# Recognition of a HigA-family antidote protein by a nanobody

The starting design was a 121-residue nanobody (VHH) set against an addiction module antidote protein of the HigA family, from Dyella. All structures and effects on binding described here were computed, and none was measured.

Target sequence: MQLDNTAPLRDPGVVLRDDYLRPLAWSTRDLAQSSGVPAWLLRRIMKGAPLHAEEAFRLGVALRTSPFYWLALQARYDLWRFECELAQD

Starting nanobody: QVQLQESGGGLEQPGGSLRLSCATSGVTSSISFIGWYRQAPGKQRELVATFIGPDKILYADFVEGRFTISRDNAKNTVYLQMNGLRPEDTAVYYCHATTTPSGFEPPRHYWGQGTQVTVSS

Folding the sequences together gives this model.
């Protein structure tokens, strides 16, 4: 498997789409039904909207991850963005 | 490394039965999903049945109760019992597994080589 070289850090929405939905051949609707997260919110998350504890818990149940996995991805992305802002000085 | 090996495919008549097996080996991480997909010529690969937890199973709608997924943990083997076969079930059937992520490591997806199921018309 080949990782994106030099690519920006992926937010949780990108991880959800590229590491789960696409390889599993699940639609956004399928995930909404299995997780209980509304499809409109899943779409916003995949467009970069922040993911919070309720989504992390429900996604963890549906995708068999720790809810901390999703929260950690969000936190790592947020810190990376802030570090990028600092480096632009 | 996770290895998946399918067997049990073949030629069957409509209404007939086949039992597919998927032997797993090299598992060093937790597995989140393990099950069966299929791909007919000219079509996209699609879910057939998968374990989504120790006691939870997801079946595709087209299965309509005809197929049953099961496993034997002592043999590290996952099965797909296929009854009431139809010509539309003709496809290559793949075993698939997804690992549970650890830390920031992404999940890994593993696929077997596939086993052909052909149902005569």
């Amino acid at each position: 498997m080949q990782l994106d070289n030099t690519a920006p850090l992926r937010d949780p929405g990108v991880v959800l789409r590229d590491d789960y939905l696409r390889p599993l051949a699940w639609s956004t609707r399928d995930l909404a039904q299995s997780s209980g997260v509304p499809a409109w919110l899943l779409r916003r998350i995949m467009k970069g909207a922040p993911l919070h504890a309720e989504e992390a818990f429900r996604l963890g149940v549906a995708l068999r991850t720790s809810p901390f996995y999703w929260l950690a991805l969000q936190a790592r992305y947020d810190l990376w963005r802030f570090e990028c802002e600092l480096a632009q000085d | 490394q996770v290895q998946l090996q399918e067997s049990g495919g073949g030629l069957e008549q409509p209404g007939g039965s086949l039992r597919l097996s998927c032997a797993t080996s090299g598992v060093t991480s937790s597995i989140s999903f393990i099950g069966w997909y299929r791909q007919a010529p000219g079509k996209q690969r699609e879910l057939v049945a998968t374990f989504i937890g120790p006691d939870k199973i997801l079946y595709a709608d087209f299965v309509e109760g005809r197929f049953t997924i099961s496993r034997d943990n002592a043999k590290n083997t996952v099965y797909l019992q296929m009854n009431g076969l139809r010509p539309e079930d003709t496809a290559v059937y793949y075993c698939h597994a997804t690992t549970t992520p650890s830390g920031f490591e992404p999940p890994r997806h593993y696929w077997g080589q596939g086993t052909q199921v052909t149902v005569s018309s």

Residues are numbered sequentially along each chain, not by an antibody convention. The nanobody's F33, in CDR1, lay against a hydrophobic patch formed by target L24, W26 and L63, flanked by framework Y37 and by L58 of CDR2. Binder S32 and P54 both met target R64, with S32 hydrogen-bonded to its backbone. CDR3 placed P101 against target T65 and Y69, F104 against target A72 and R76, and P107 and H109 along the target helix bearing D19, Y20, P23 and L24.

## 1. H109K

H109, in CDR3, hydrogen-bonded to the backbone of target D19 and rested on target P23 and L24. With lysine swapped in, the nanobody ended up a far weaker binder in the prediction. The mutant could not be placed reliably on the target. A flexible, charged chain was probably a poor substitute for a compact ring on this nonpolar surface.

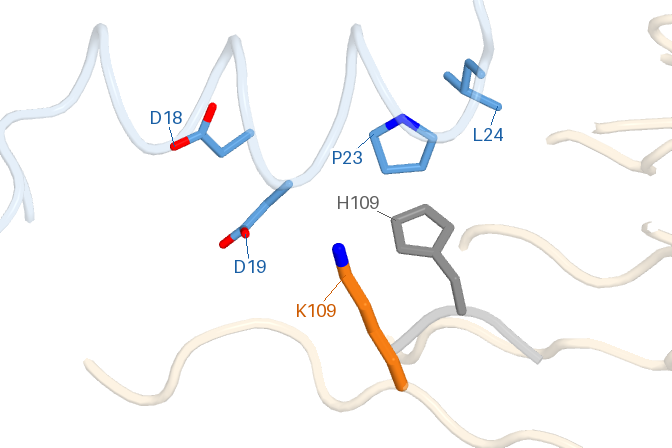
H109K near target D18, D19, P23 and L24, with the old side chain gray, the new one orange and target residues blue. The close-ups each come from a single predicted structure, whose polar contacts are dashed; some don't hold up in repeat predictions, and the text doesn't count them.

## 2. P106I

P106, in CDR3, only grazed target R10, D19 and Y69. Its replacement by isoleucine was predicted to leave binding about unchanged, and the starting design remained the running best. I106 settled against target D19, and binder L58 and F104 gained contacts. However, S32 lost its hydrogen bond and P101 left target T65 and Y69, so gains and losses may have cancelled.

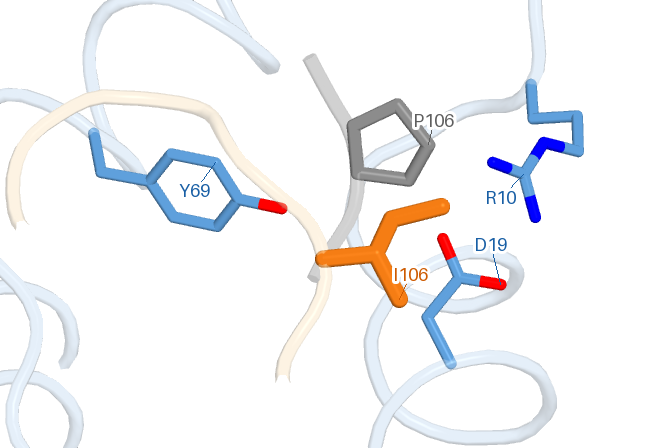
P106I with target R10, D19 and Y69.

## 3. T100Y

T100, in CDR3, made only glancing contact with target R64. The tyrosine mutant registered as a predicted regression from the running best. Its ring reached target Y20, L63 and R64, while binder S32 lost its hydrogen bond and P101 its packing. The added bulk may have displaced the loop, although P106I had suffered the same losses without a net penalty.

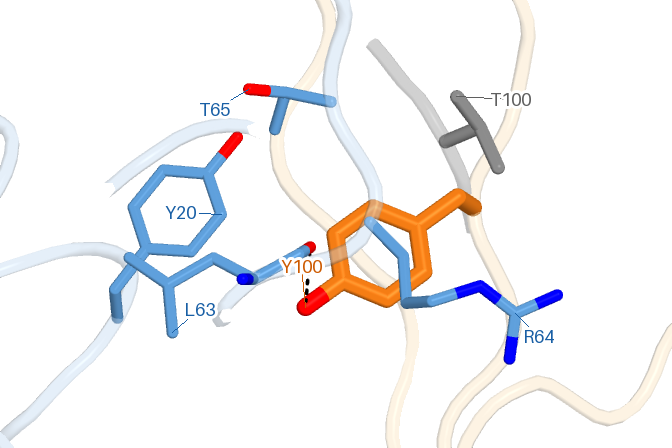
T100Y with target Y20, L63, R64 and T65.

## 4. T100L

The same threonine, at the fringe of target R64, was replaced by leucine. For this mutant, the computed strength of binding shrank. L100 leaned on target R64, but binder S32 and H109 lost their hydrogen bonds and P101 parted from target Y69. Since an aromatic and an aliphatic replacement had both fared worse, the position appeared to suit a small side chain.

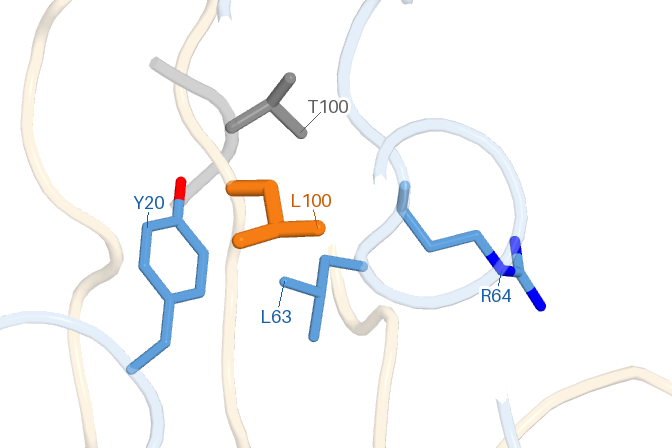
T100L beside target Y20, L63 and R64.

## 5. R108K

R108, in CDR3, had no persistent contact with the target. In terms of predicted binding, lysine there was neither a gain nor a loss relative to the running best. K108 kept the positive charge and likewise found no partner, consistent with a position outside the interface.

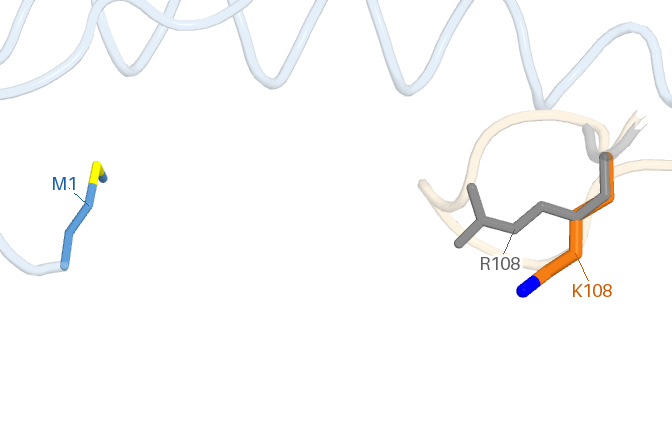
R108K with target M1.

## 6. R108D

Aspartate reversed the charge of the same unengaged arginine. When R108D was modeled, the stability of the complex was essentially unaffected, and arginine was retained. D108 also stayed free, although binder Y37 gained contact with target A25 and the backbone of binder E105 hydrogen-bonded to target Y69. Charge at position 108 seemed to matter little.

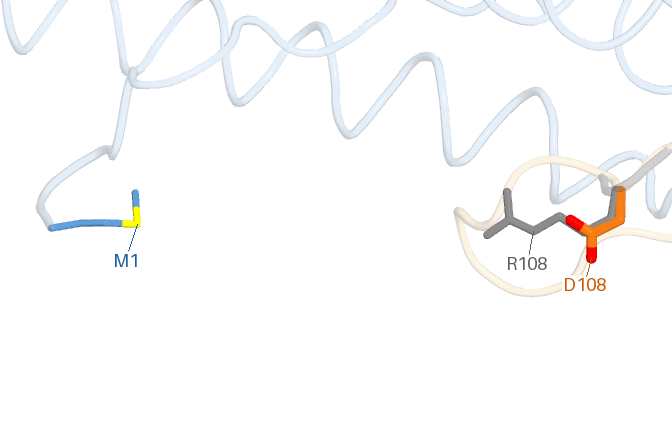
R108D with target M1.

## 7. P106D and P107A

Two adjacent CDR3 prolines were replaced together: P106, which skimmed the target, and P107, which sat on target D19 and Y20. With aspartate and alanine in their places, the nanobody ended up a much weaker predicted binder. No dependable binding geometry emerged. Removing both rings may have loosened the loop, and the new carboxylate may have repelled target D19, but the effects of the two replacements could not be separated.

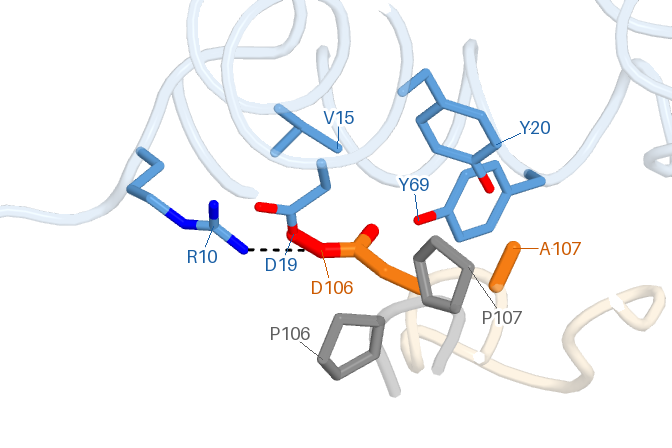
P106D and P107A with target R10, V15, D19, Y20 and Y69.

## 8. E105D

E105, in CDR3, brushed target Y69. Shortening it to aspartate was predicted to leave binding much as it was, and the replacement was not kept. D105 made the same marginal contact, suggesting that the reach of this acidic side chain was unimportant.

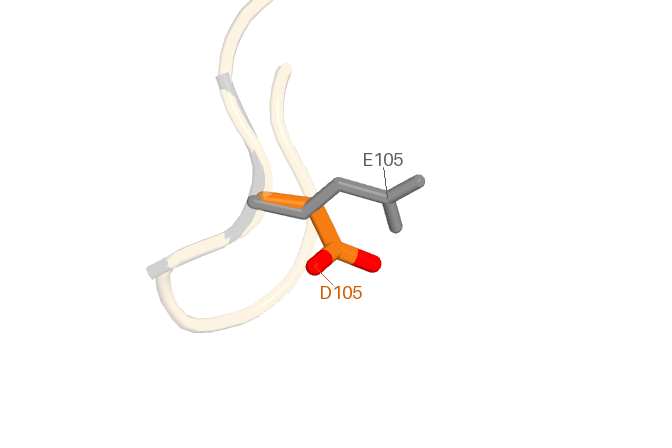
E105D, with no target residue near enough to be drawn.

## 9. T100L and H109I

This mutant combined leucine at T100, beside target R64, with isoleucine at H109, which had engaged target D19, P23 and L24. The pair came out as a computed regression from the running best. L100 contacted target Y20 and R64, while I109 preserved the packing on target P23 and L24 but not the hydrogen bond. The setback resembled that of T100L alone and was milder than that of H109K, hinting that position 109 tolerated a nonpolar side chain better than lysine.

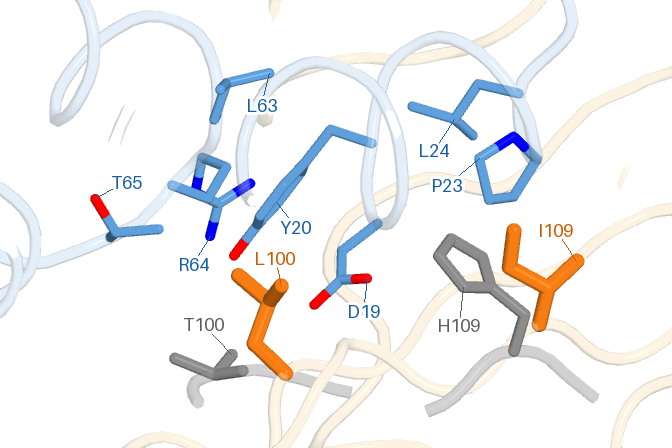
T100L and H109I with target D19, Y20, P23, L24, L63, R64 and T65.

## 10. T98R

T98, in CDR3, lay just within reach of target L24. For the arginine mutant, the predicted strength of binding fell. R98 formed a hydrogen bond to the backbone of target L63, but binder S32 lost its own to target R64, and P101 lost contact with target Y69. Accommodating the long, charged chain probably cost more than the new bond returned.

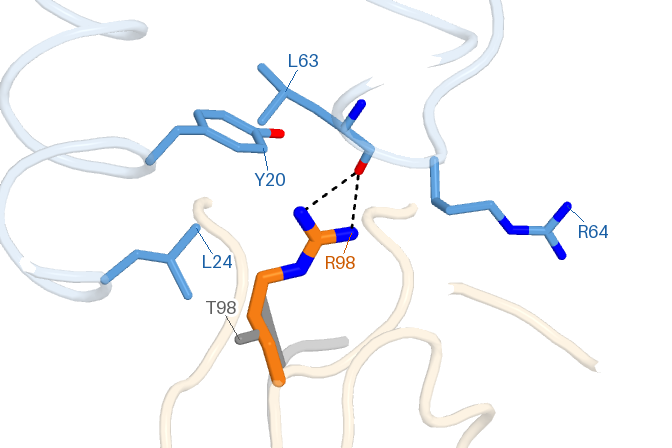
T98R with target Y20, L24, L63 and R64.

## 11. F33V

F33, in CDR1, spanned target L24, W26 and L63. In terms of modeled binding, valine there was a large step backward from the running best. V33 reached only the tryptophan, and S32 lost its hydrogen bond. New contacts from binder T50, G53 and P54 did not compensate. A short, branched side chain was presumably unable to cover the hydrophobic patch as the phenyl ring had.

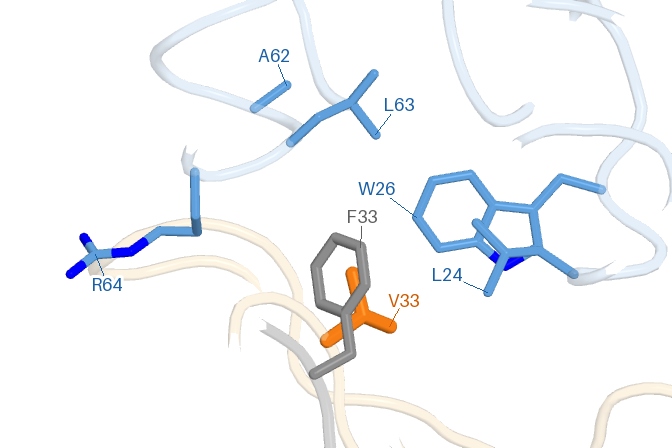
F33V with target L24, W26, A62, L63 and R64.

## 12. G53N

G53, in CDR2, lightly touched target R64. When asparagine was modeled in its place, the complex was destabilized. N53 lay against that arginine and no other contact changed, so the contacts did not explain the loss. Glycine may have allowed a backbone conformation or a close approach that a side chain hindered.

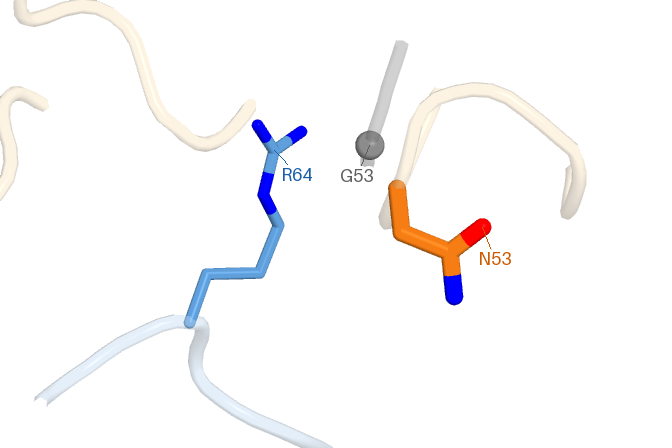
G53N beside target R64.

## 13. P54E

P54, in CDR2, rested against target R64. With glutamate swapped in, the nanobody ended up a stronger predicted binder, and this mutant became the running best. E54 formed no lasting contact, not even a salt bridge to the arginine, which was met instead by binder I52. The gain may have come from an adjustment of the loop or from longer-range electrostatic attraction.

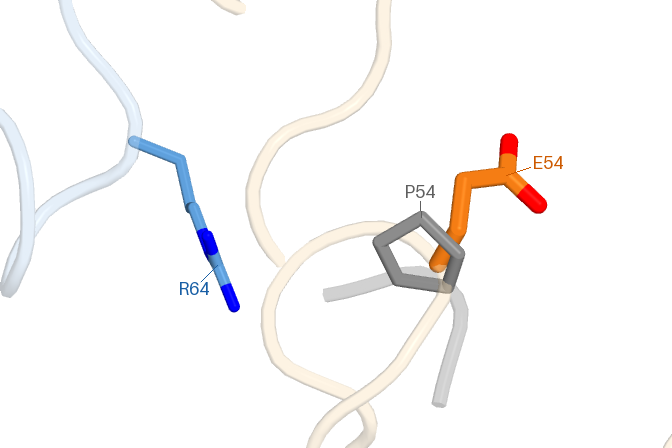
P54E with target R64.

## 14. P107F

In the design now carrying E54, P107 of CDR3 lay on target D19 and Y20. Its replacement by phenylalanine was predicted to weaken binding. F107 kept only the contact with target Y20, while binder H109 lost its hydrogen bond and P101 its contact with target Y69. The larger ring seemed to fit poorly in the loop as it then stood.

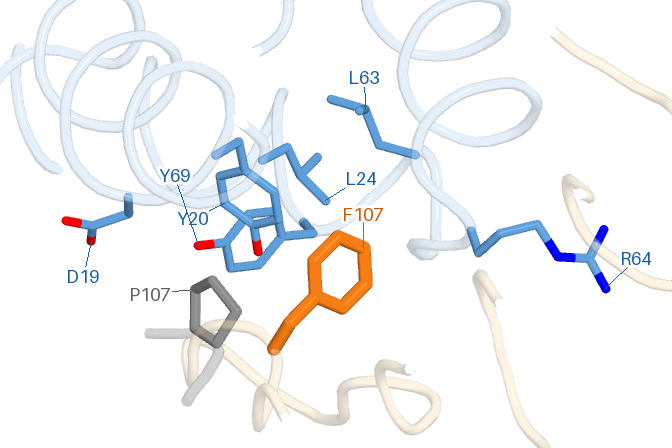
P107F with target D19, Y20, L24, L63, R64 and Y69.

## 15. P101I and P107F

The same phenylalanine replacement was paired with isoleucine at P101, which had contacted target T65 and Y69. For this double mutant, the computed strength of binding persisted at about the level of the running best, and neither replacement was kept. The nanobody shifted on the target. F107 now reached target Y20, L24 and L63, I101 had no stable partner, and binder F104 left target A72 and L73. Because P107F alone had been unfavorable, removing P101 may have freed the loop to seat the larger ring.

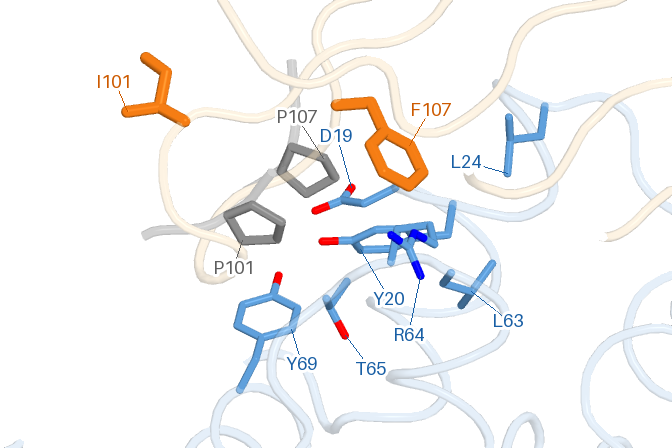
P101I and P107F with target D19, Y20, L24, L63, R64, T65 and Y69.

## 16. G53L

G53 of CDR2, still at the edge of target R64, was replaced by leucine. For predicted binding, this was a long step backward from the running best. L53 pressed on the arginine, and binder K56 came close to it, bringing two positive charges together. That repulsion may have added to the penalty, but the shared lesson of asparagine and leucine appeared to be that this position favored having no side chain.

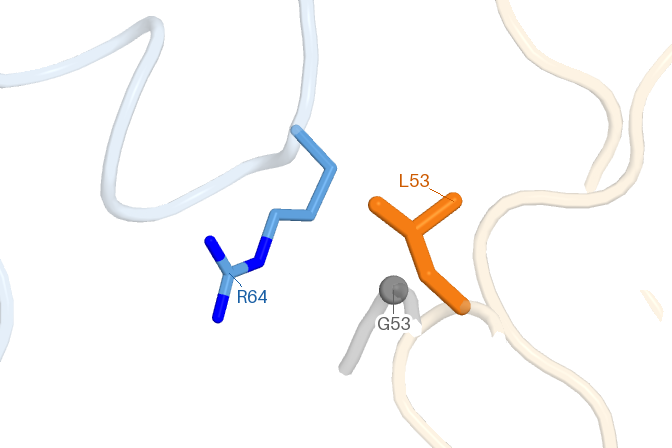
G53L beside target R64.

## 17. P101I and F104W

Two CDR3 residues were replaced: P101, which lay on target T65 and Y69, and F104, which in the running best lay on target A72, L73 and R76. When isoleucine and tryptophan were modeled together, the complex was stabilized, and the mutant became the running best.

W104 occupied a different patch, formed by target S66, F68 and Y69, while I101 made no sustained contact. Binder S32 and F33 gained packing against target R64, and Y37 hydrogen-bonded to target W26. The hydrogen bonds from binder S32 and H109 were lost, as was the contact of P107 with target D19. A less constrained loop may have let the broad indole find a better seat, but neither replacement was tried alone, so the credit belonged to the pair.

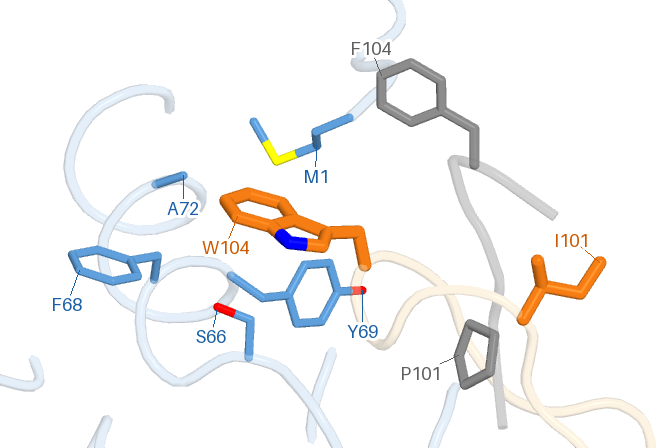
P101I and F104W with target M1, S66, F68, Y69 and A72, the old binder laid onto the new pose.

## 18. E54P

With I101 and W104 in place, E54 of CDR2, which had no regular partner on the target, was returned to proline. The reversion registered as a predicted improvement on the running best and was carried forward. P54 also stayed clear of the target. Binder I52 traded its packing on target R64 for a backbone hydrogen bond to that residue and gained contact with target S34, while F33 left target L63. Since opposite replacements had each helped, the preference at position 54 probably depended on the rest of the interface, perhaps through the placement of I52.

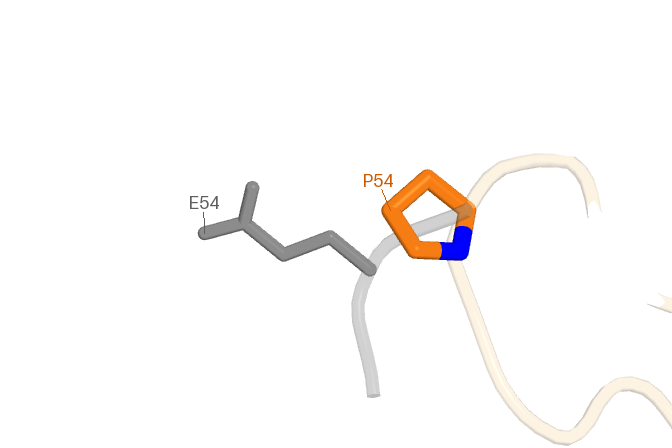
E54P, with no target residue near enough to be drawn.

## 19. S32D

S32, in CDR1, lay against target R64. With aspartate swapped in, the nanobody was predicted to bind much like the running best, and serine was retained. D32 kept the packing and added a salt bridge to the arginine. The cost of stripping water from the two charges may have offset their attraction.

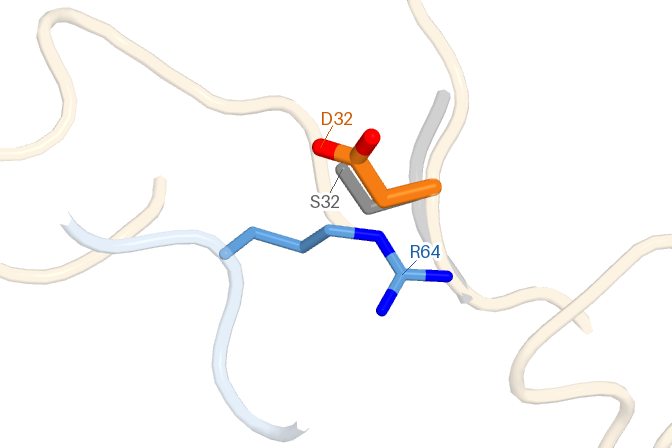
S32D beside target R64.

## The resulting design and the target's preferences

The best design overall was mutant 18, predicted to bind far better than the start and modeled with a confident interface. Because position 54 had returned to proline, it differed from the starting nanobody only by P101I and F104W.

Final nanobody: QVQLQESGGGLEQPGGSLRLSCATSGVTSSISFIGWYRQAPGKQRELVATFIGPDKILYADFVEGRFTISRDNAKNTVYLQMNGLRPEDTAVYYCHATTTISGWEPPRHYWGQGTQVTVSS

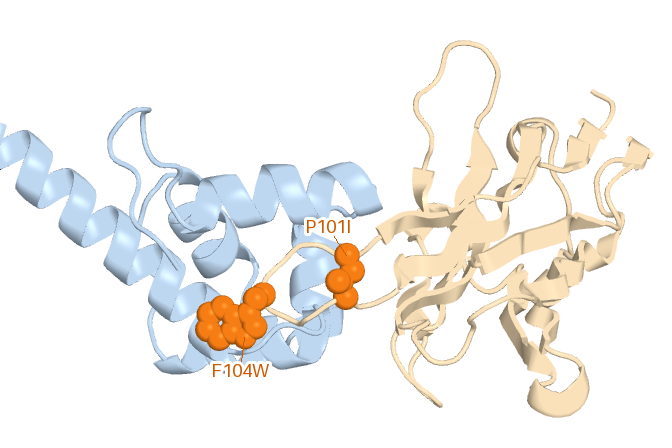
The whole final complex, with the target pale blue, the binder pale orange and the side chains that differ from the start as orange spheres.

The predictions favored a binder that covered two patches with aromatic side chains. Binder F33 lay on target L24, W26 and R64, supported by Y37, I52 and L58, and reducing it to valine was very costly. Binder W104, introduced together with I101, covered target S66, F68 and Y69. Along the target helix, binder P106 and P107 met Y20, and H109 covered P23 and L24. Polar contacts completed the interface, including a backbone hydrogen bond from binder G103 to target S66, a hydrogen bond from K56 to the backbone of target S34, and a salt bridge from D61 to target R29, though these three positions were never varied.

The predictions also favored keeping glycine at binder position 53 and the small threonines at 98 and 100, where larger side chains made new contacts yet fared worse. They argued against lysine at 109, against the combination of P106D and P107A, and against phenylalanine at 107 while P101 remained. The replacements tried at 32, 105 and 108 made little difference, and the choice at 54 depended on its context. On the whole, the modeled target rewarded well-seated nonpolar surfaces and compatible loop shapes more than added bulk or an extra polar bond.